The target, a MarR-family transcriptional regulator from Clostridium, has the sequence shown here: MSDINLIDISKKLFSLLMSIHGKAFNPNEFAKGHCIPPSHIKVIFYLHGHDSASVSEIGKKLYISKPNMTPIIDKLVNEGFVTRYEDPNDRRVLRVKLSEKSIIFLDEVKENITKQFVSKLSVLDESELMELSNSADTIKNILSKLS

The starting design is a 77-residue minibinder: PKTEEEKEREELLKEFFKEMKKYFKKEEDKYKDNPGAQVYLAFFAYEMKAFAKLLAKIFGDPAKELAEKLIEWIDRF

Backbone model:
């Protein structure tokens, strides 16, 4: 299988993701009732993907200067979204991780996504739903072989 | 010197990452001034970066470099 054929397959997978994205999500209802500044949301999502990180790591990855990181982290800590602690291996390094409040918030976002997606799928008949489920399983199984 | 196939491969990857960048910019422009959509944009950015990393893992260079540039560009918003 040539790389050119694999690139074409990857484009189809990307198009599928964008189609699902456009069908499944209403942006205005994605986090209804939560009003969090963009830079603060970016920190929460970064930590969701990384369990924990140093403040300097987050700043580097998100292109946020050190002076701007401090008030962002302070606000997230004060509002209960993030826990700040000393690195066990280097007490001069401050690390942060998501609090239970943030985990609950992200779970609410995920549940809202699921509800919106389920409501869109309900227009499909049982045969179409079974076919979609089998196709998703096949794709997931094939992609699980990627390291 | 690069073969014709290697040149075609590089151009297809460049075009693909350009398309991904266009998709992100389109969503960003549509919702950047909408306070209610900011969690959606963050989630979309997260998914786009994850897909770019997957392409980098599958194809190696130049996709690794293209993915790094796309991720850096996304993170500046």
């Amino acid at each position: 299988m040539s790389d050119i054929n694999l690139i074409d397959i990857s484009k189809k997978l990307f198009s599928l993701l964008m189609s699902i994205h456009g069908k499944a999500f209403n942006p205005n209802e994605f986090a209804k009732g939560h009003c969090i500044p963009p830079s603060h949301i970016k920190v929460i999502f970064y930590l969701h993907g990384h369990d924990s990180a140093s403040v300097s790591e987050i700043g580097k990855k998100l292109y946020i200067s050190k002076p701007n990181m401090t008030p962002i982290i302070d606000k997230l800590v004060n509002e209960g979204f993030v826990t700040r602690y000393e690195d066990p291996n280097d007490r001069r390094v401050l690390r942060v991780k998501l609090s239970e409040k943030s985990i609950i918030f992200l779970d609410e976002v995920k549940e809202n996504i699921t509800k919106q997606f389920v409501s869109k799928l309900s227009v499909l008949d049982e045969s179409e739903l079974m076919e979609l489920s089998n196709s998703a399983d096949t794709i997931k199984n094939i992609l699980s072989k990627l390291s | 010197p690069k073969t014709e196939e290697e040149k075609e491969r590089e151009e297809l990857l460049k075009e693909f990452f350009k398309e991904m960048k266009k998709y992100f910019k389109k969503e960003e422009d549509k919702y950047k001034d909408n306070p209610g959509a900011q969690v959606y944009l963050a989630f979309f950015a997260y998914e786009m970066k994850a897909f770019a990393k997957l392409l980098a893992k599958i194809f190696g260079d130049p996709a690794k470099e293209l993915a790094e540039k796309l991720i850096e560009w996304i993170d500046r918003f």

The site is largely helical. The binder's first helix lies along target I4, I7, F14 and M18. Its second helix passes target H21 and reaches a nonpolar patch that includes F30, F45, F105 and I113, while its third meets target Y63.

All structures and binding effects below come from computation rather than measurement. Each variant is compared with the working design, the best one so far, and mutations always refer to the binder.

## Variant 1: F16Y/K57Q

Binder F16 rests against target S10, K11 and F14, while K57 only grazes target S147. Predicted affinity is essentially unchanged, and we keep the starting design.

Y16 retains those neighbors and adds hydrogen bonding to target S10, and Q57 makes no lasting contact. Binder Y40 loses its hydrogen bond to target H21, which may offset the gain.

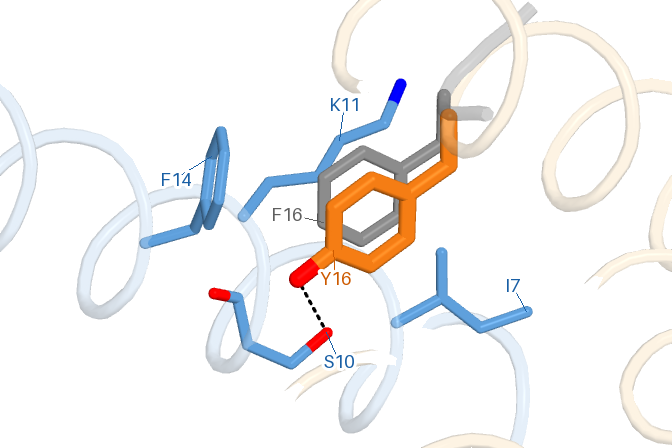
F16Y beside target I7, S10, K11 and F14, with the old side chain gray, the new one orange and target residues blue. These views use one predicted model apiece and draw its polar contacts as dashes; the text counts only contacts that most of the models share.

## Variant 2: M48L/D75N

Binder M48 touches target F14. D75 lies against target Y63 and hydrogen-bonds through its own backbone to target K42. Computed binding goes up, and both mutations enter the working design.

L48 still meets target F14, while N75 gives up the K42 bond and packs against target L62 and Y63. A neutral amide may sit more comfortably by these side chains than a charge does, and leucine is less flexible than methionine. Either could be responsible.

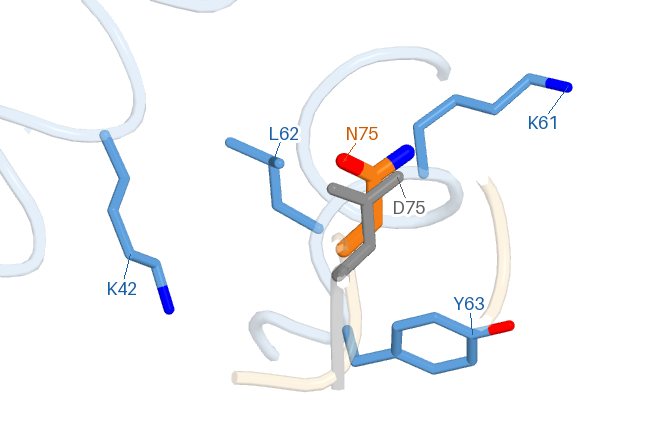
D75N with target K42, K61, L62 and Y63.

## Variant 3: L12F/F43Y

Binder L12 contacts target I4 and I7, and F43 sits among target H21, F45 and I113. This pair has lower predicted affinity and is set aside.

F12 trades target I4 for K11, and neighboring binder residues lose contacts along that target helix. Y43 additionally reaches target F25 and F30, but its hydroxyl finds no hydrogen-bond partner on the target, a possible cost in such nonpolar surroundings.

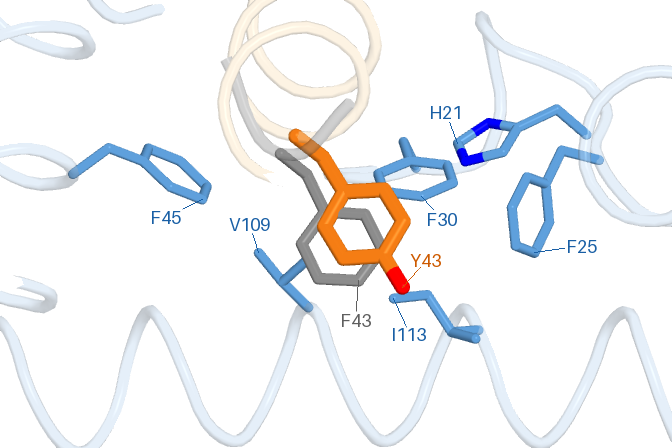
F43Y among target H21, F25, F30, F45, V109 and I113.

## Variant 4: F59V/R76E

Binder F59 covers target D3, L6 and I7, and R76 leans on target Y63. Computed binding goes down, so neither mutation is kept.

V59 hardly reaches target L6 and I7, suggesting that valine is too short here. E76 still touches target Y63, though the charge reversal may also matter.

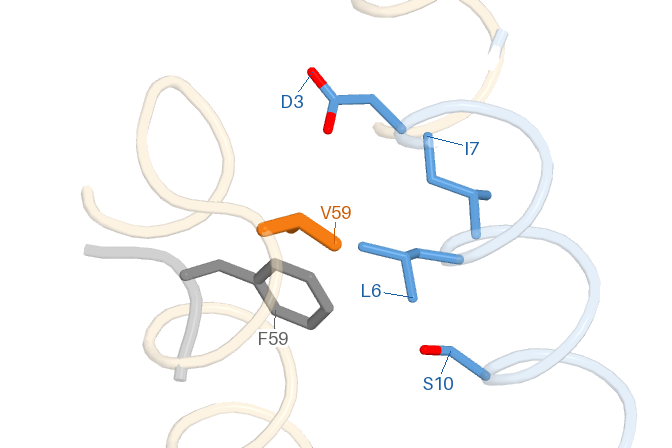
F59V near target D3, L6, I7 and S10.

## Variant 5: F16L/F44L

Binder F16 lies against target S10, K11 and F14, and F44 against target M18 and H21. With both rings replaced, predicted affinity is lower, and the working design stands.

L16 keeps the same partners, L44 loses target H21, and binder F51 slips off target L17. Leucine preserves hydrophobicity but lacks a flat face, so looser packing at either position is plausible.

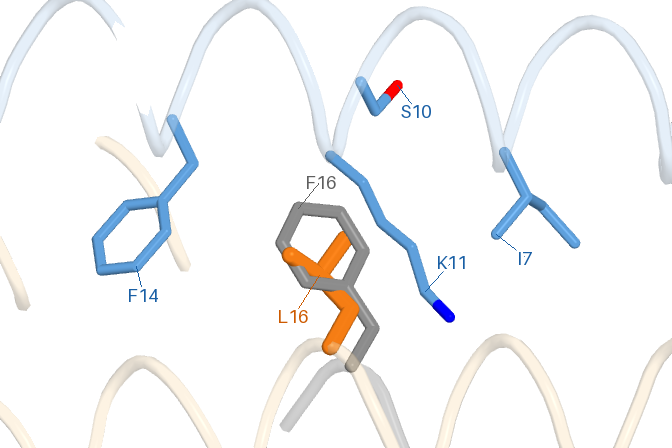
F16L with target I7, S10, K11 and F14.

## Variant 6: Y40F/F51I

In the working design, binder Y40 touches target F25 and F30, and F51 touches target F14 and L17. The variant is dropped because computed binding falls.

F40 exchanges target F30 for P27. I51 keeps its partners, although a β-branched side chain may fit them less well than a ring. These modest shifts do not single out a cause.

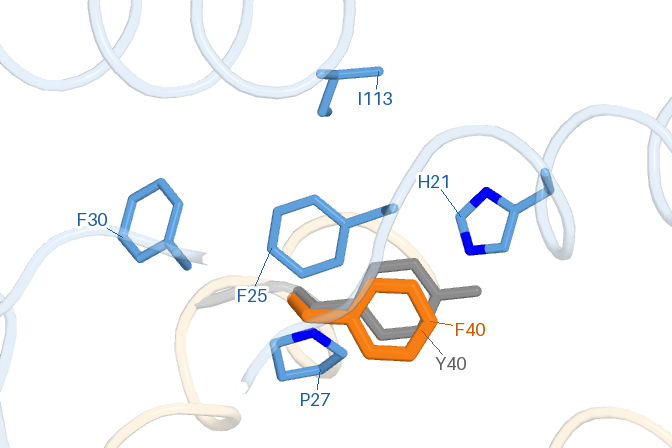
Y40F with target H21, F25, P27, F30 and I113.

## Variant 7: Y23E/A37I

Binder Y23 spans target F14 and M18, whereas A37 currently has no persistent target contact. Predicted affinity comes out lower, and we leave both behind.

E23 holds on to target F14 but loses M18, and I37 finds no partner despite its size. A likely cost is putting a carboxylate where a ring covered hydrophobic surface.

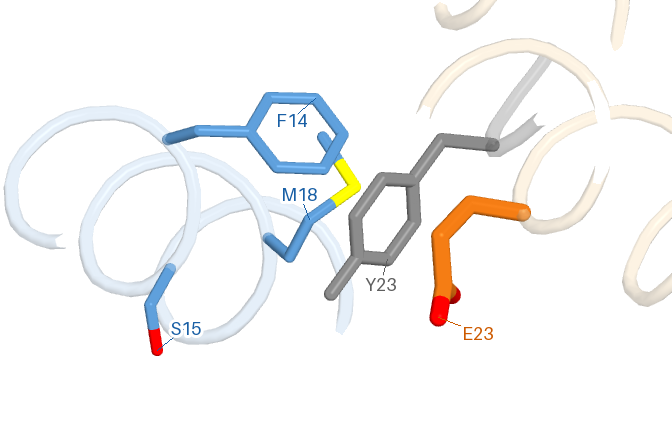
Y23E facing target F14, S15 and M18.

## Variant 8: Y40F/F59Y

Binder Y40, beside target F25 and F30, loses a hydroxyl, while F59, beside target D3, L6 and I7, gains one. Computed binding goes down, and the working design stays.

F40 keeps its neighbors. Y59 leaves target D3 but hydrogen-bonds to S10 and the backbone of L6 and I7. The contacts do not explain the decline, though polar groups must shed water to pair up, so new hydrogen bonds need not bring a net gain.

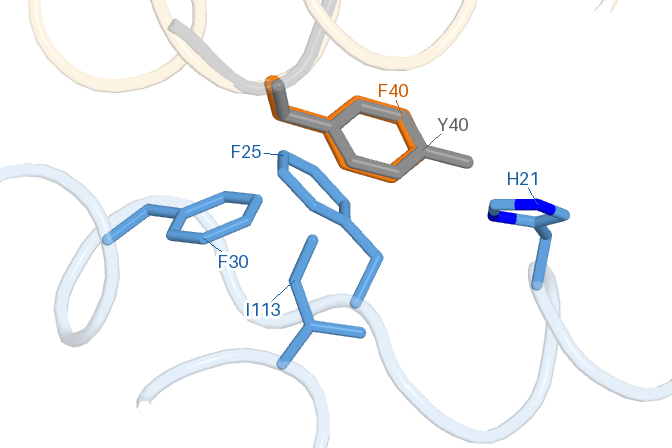
Y40F beside target H21, F25, F30 and I113.

## Variant 9: Y46L/F59H

Binder Y46 contacts target F45 and H48, and F59 contacts target D3, L6 and I7. Predicted affinity stays about level, so nothing is carried forward.

L46 keeps only target F45. H59 still packs against target L6 and I7 and hydrogen-bonds to S10. Histidine may preserve the reach that valine lacked without the extra length of tyrosine.

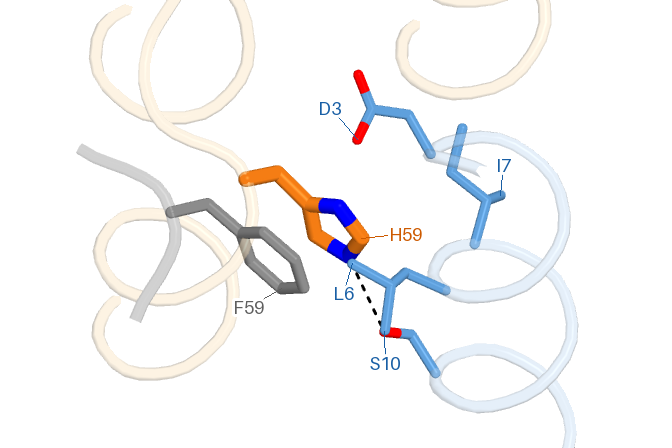
F59H with target D3, L6, I7 and S10.

## Variant 10: F44Q/L48V

Binder F44 lies on target M18 and H21, and L48 on target F14. Computed binding barely moves, and the working design is retained.

Q44 only brushes the old partners, while V48 still meets target F14. A new salt bridge between binder E19 and target K11 may compensate. Evidently the ring at 44 can be spared in at least this combination.

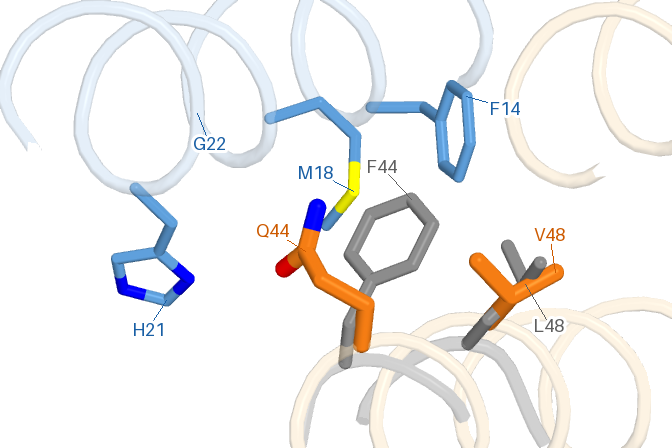
F44Q/L48V near target F14, M18, H21 and G22.

## Variant 11: V39L/F59Y

Binder V39 nestles among target F30, I41, F105 and V109, while F59 sits at target D3, L6 and I7. Predicted affinity is lower, and the pair is discarded.

L39 adds target A31 and F45, and Y59 repeats its earlier hydrogen bonds. Leucine may crowd the pocket, but both variants containing F59Y decline, so the tyrosine is also a suspect.

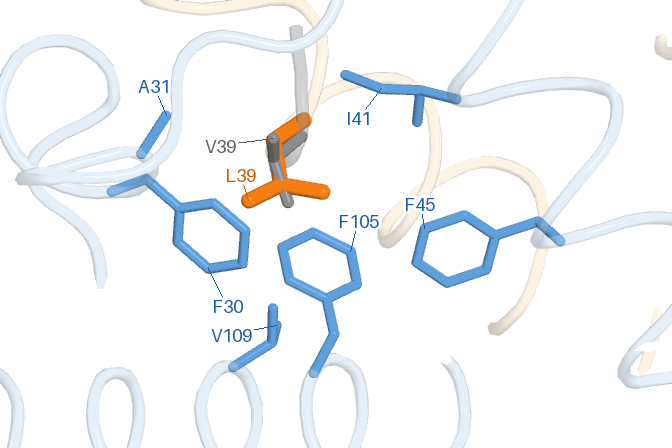
V39L among target F30, A31, I41, F45, F105 and V109.

## Variant 12: L12E/E72D

Binder L12 rests on target I4 and I7, and E72 scarcely touches target Y63. Computed binding rises, making this the new working design.

E12 leaves target I4, keeps I7 and forms a salt bridge with K11. The shorter D72 both packs against and hydrogen-bonds to target Y63. Each acid appears well placed for its partner, but their contributions cannot be separated.

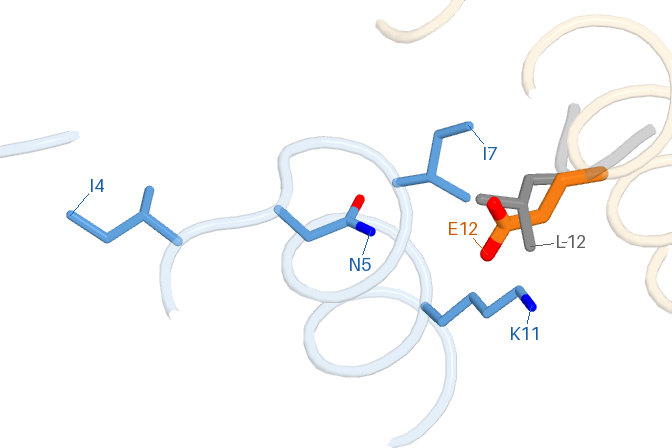
L12E with target I4, N5, I7 and K11.

## Variant 13: F44K/N75D

Binder F44 contacts target M18 and H21. N75 now touches target L62 and hydrogen-bonds to the backbone of target K61. Predicted affinity is far lower, and we keep the working design.

K44 bonds to the backbone of target M18 but loses the ring's packing, and binder Y40 loses its current hydrogen bond to target H21. D75 all but disengages, perhaps because aspartate lacks asparagine's side-chain donor. That fits variant 2, although the charge at 44 could also be costly.

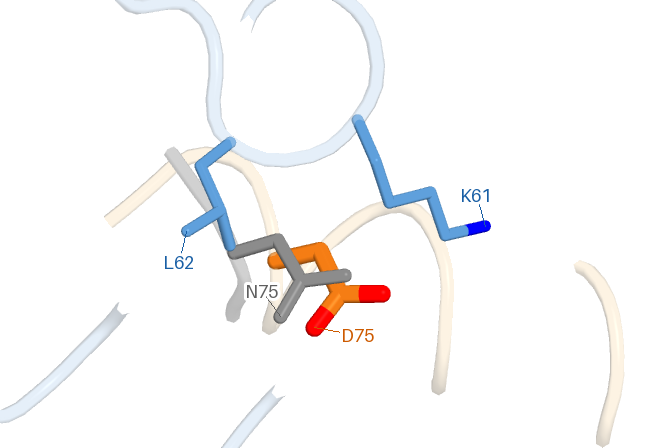
N75D beside target K61 and L62.

## Variant 14: E12K/D72E

Binder E12 touches target I7 and pairs with K11, while D72 hydrogen-bonds to target Y63. Computed binding goes down, so E12 and D72 remain.

K12 forms a salt bridge with target D8 instead and touches I4 and I7. E72 again hardly meets target Y63. Together with variant 12, this suggests that the K11 pairing, the Y63 bond or both are useful.

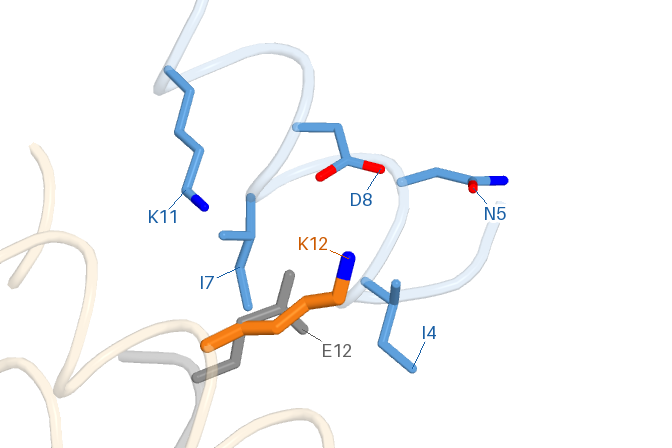
E12K with target I4, N5, I7, D8 and K11.

## Variant 15: Y46E/E47D

Binder Y46 lies against target F45 and H48, and E47 hydrogen-bonds to target H21. The result is lower predicted affinity, and neither mutation is adopted.

E46 keeps only target F45, as leucine did, but brings a charge to that ring. D47 retains the bond and packs against target L17 and H21, yet binder Y40 and F43 both lose contact with H21. The shorter acid may disturb this cluster.

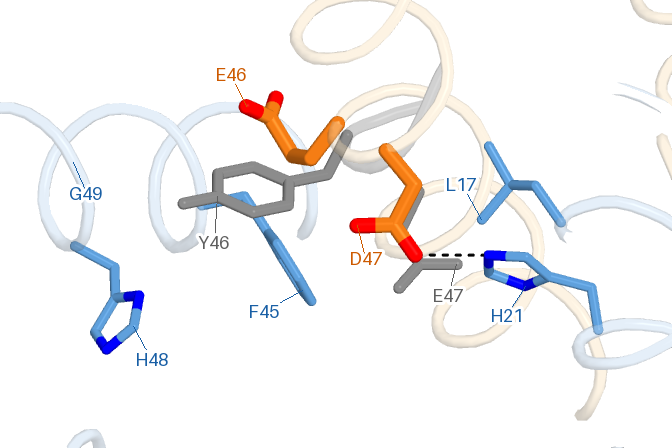
Y46E/E47D with target L17, H21, F45, H48 and G49.

## Variant 16: L55Y/K57R

Binder L55 just brushes target S10, and K57 now hydrogen-bonds to the backbone of target S147. Computed binding drops sharply, and the variant is set aside.

Y55 packs against target S10 and bonds to its backbone, while R57 loses the S147 bond. Since variant 1 tolerated glutamine at 57, strain from the bulky tyrosine is a plausible cause, though the contacts do not establish it.

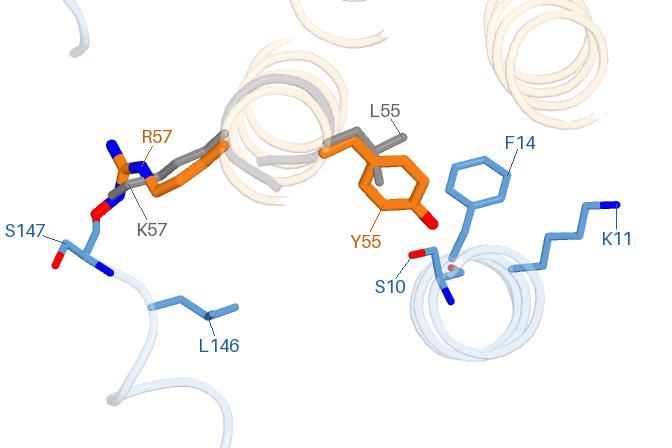
L55Y/K57R with target S10, K11, F14, L146 and S147.

## Variant 17: M20Y/F44T

Binder M20 touches target F14, and F44 touches target M18 and H21. Predicted affinity is much lower, leaving the working design in place.

Y20 still meets target F14, T44 loses M18, and binder Y40 loses its bond to target H21. Glutamine at 44 also gave up packing without such a fall, so crowding by Y20 or threonine's poor fit in a helix may contribute.

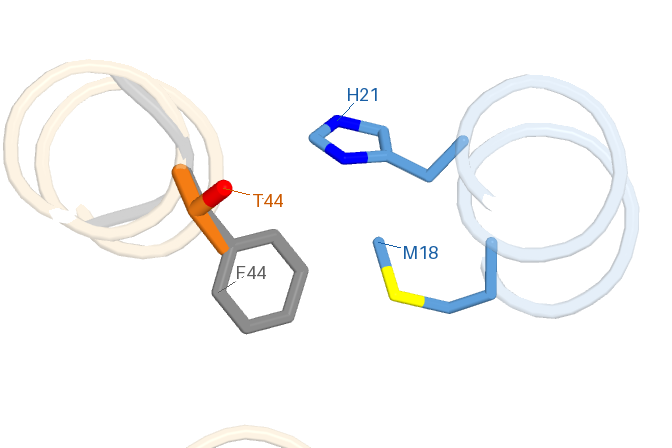
F44T beside target M18 and H21.

## Variant 18: A42L/F43L

Binder A42 touches target F45, while F43 now contacts target H21, F25, F30, F45 and I113. Computed binding falls steeply, and both mutations are rejected.

L42 spreads onto target I41 and K42, but L43 keeps only F25 and F45. Binder Y46 loses its packing, and Y40 its bond to target H21. Added bulk at 42 may push the helix away while leucine at 43 underfills the pocket.

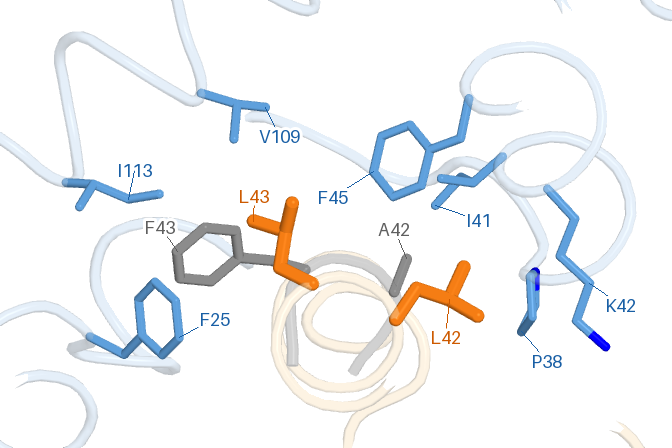
A42L/F43L with target F25, P38, I41, K42, F45, V109 and I113.

## The final design

The best design overall is variant 12, which carries L12E/M48L/E72D/D75N. Its interface is modelled with confidence, and its predicted affinity is far higher than that of the starting design.

Its sequence is: PKTEEEKEREEELKEFFKEMKKYFKKEEDKYKDNPGAQVYLAFFAYELKAFAKLLAKIFGDPAKELAEKLIDWINRF

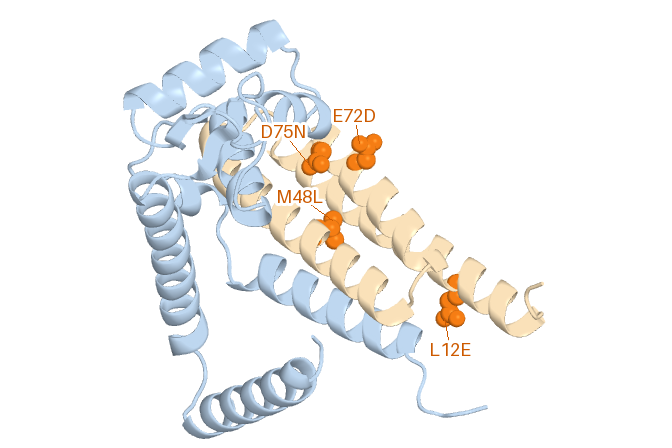
The final complex, with the target pale blue, the binder pale orange and side chains that differ from the start as orange spheres.

## What this target wants

Because the mutations came in pairs, preferences at single positions are inferences. The predictions favor keeping the hydrophobic core. Binder F16, M20, Y23, L48 and F51 surround target F14, and F59 covers target L6 and I7. Binder V39, Y40, a small A42 and F43 fit the patch around target F30 and F45, with Y40 and E47 hydrogen-bonding to target H21.

Around that core, the predictions favor well-placed polar side chains: glutamate at binder position 12 for target K11, aspartate at 72 for target Y63, and neutral asparagine at 75 for the backbone of target K61. Some latitude appears in the combinations Y16 with Q57, L46 with H59, and Q44 with V48.

The predictions argue against shrinking or hydroxylating binder F43, removing the hydroxyl of Y40, and placing valine or tyrosine at 59. Extra bulk at 20, 42 or 55 and charges at 23, 44 or 46 also appear only in variants with lower computed binding. Additional contacts alone are a poor guide here, as several variants gain them and still lose predicted affinity.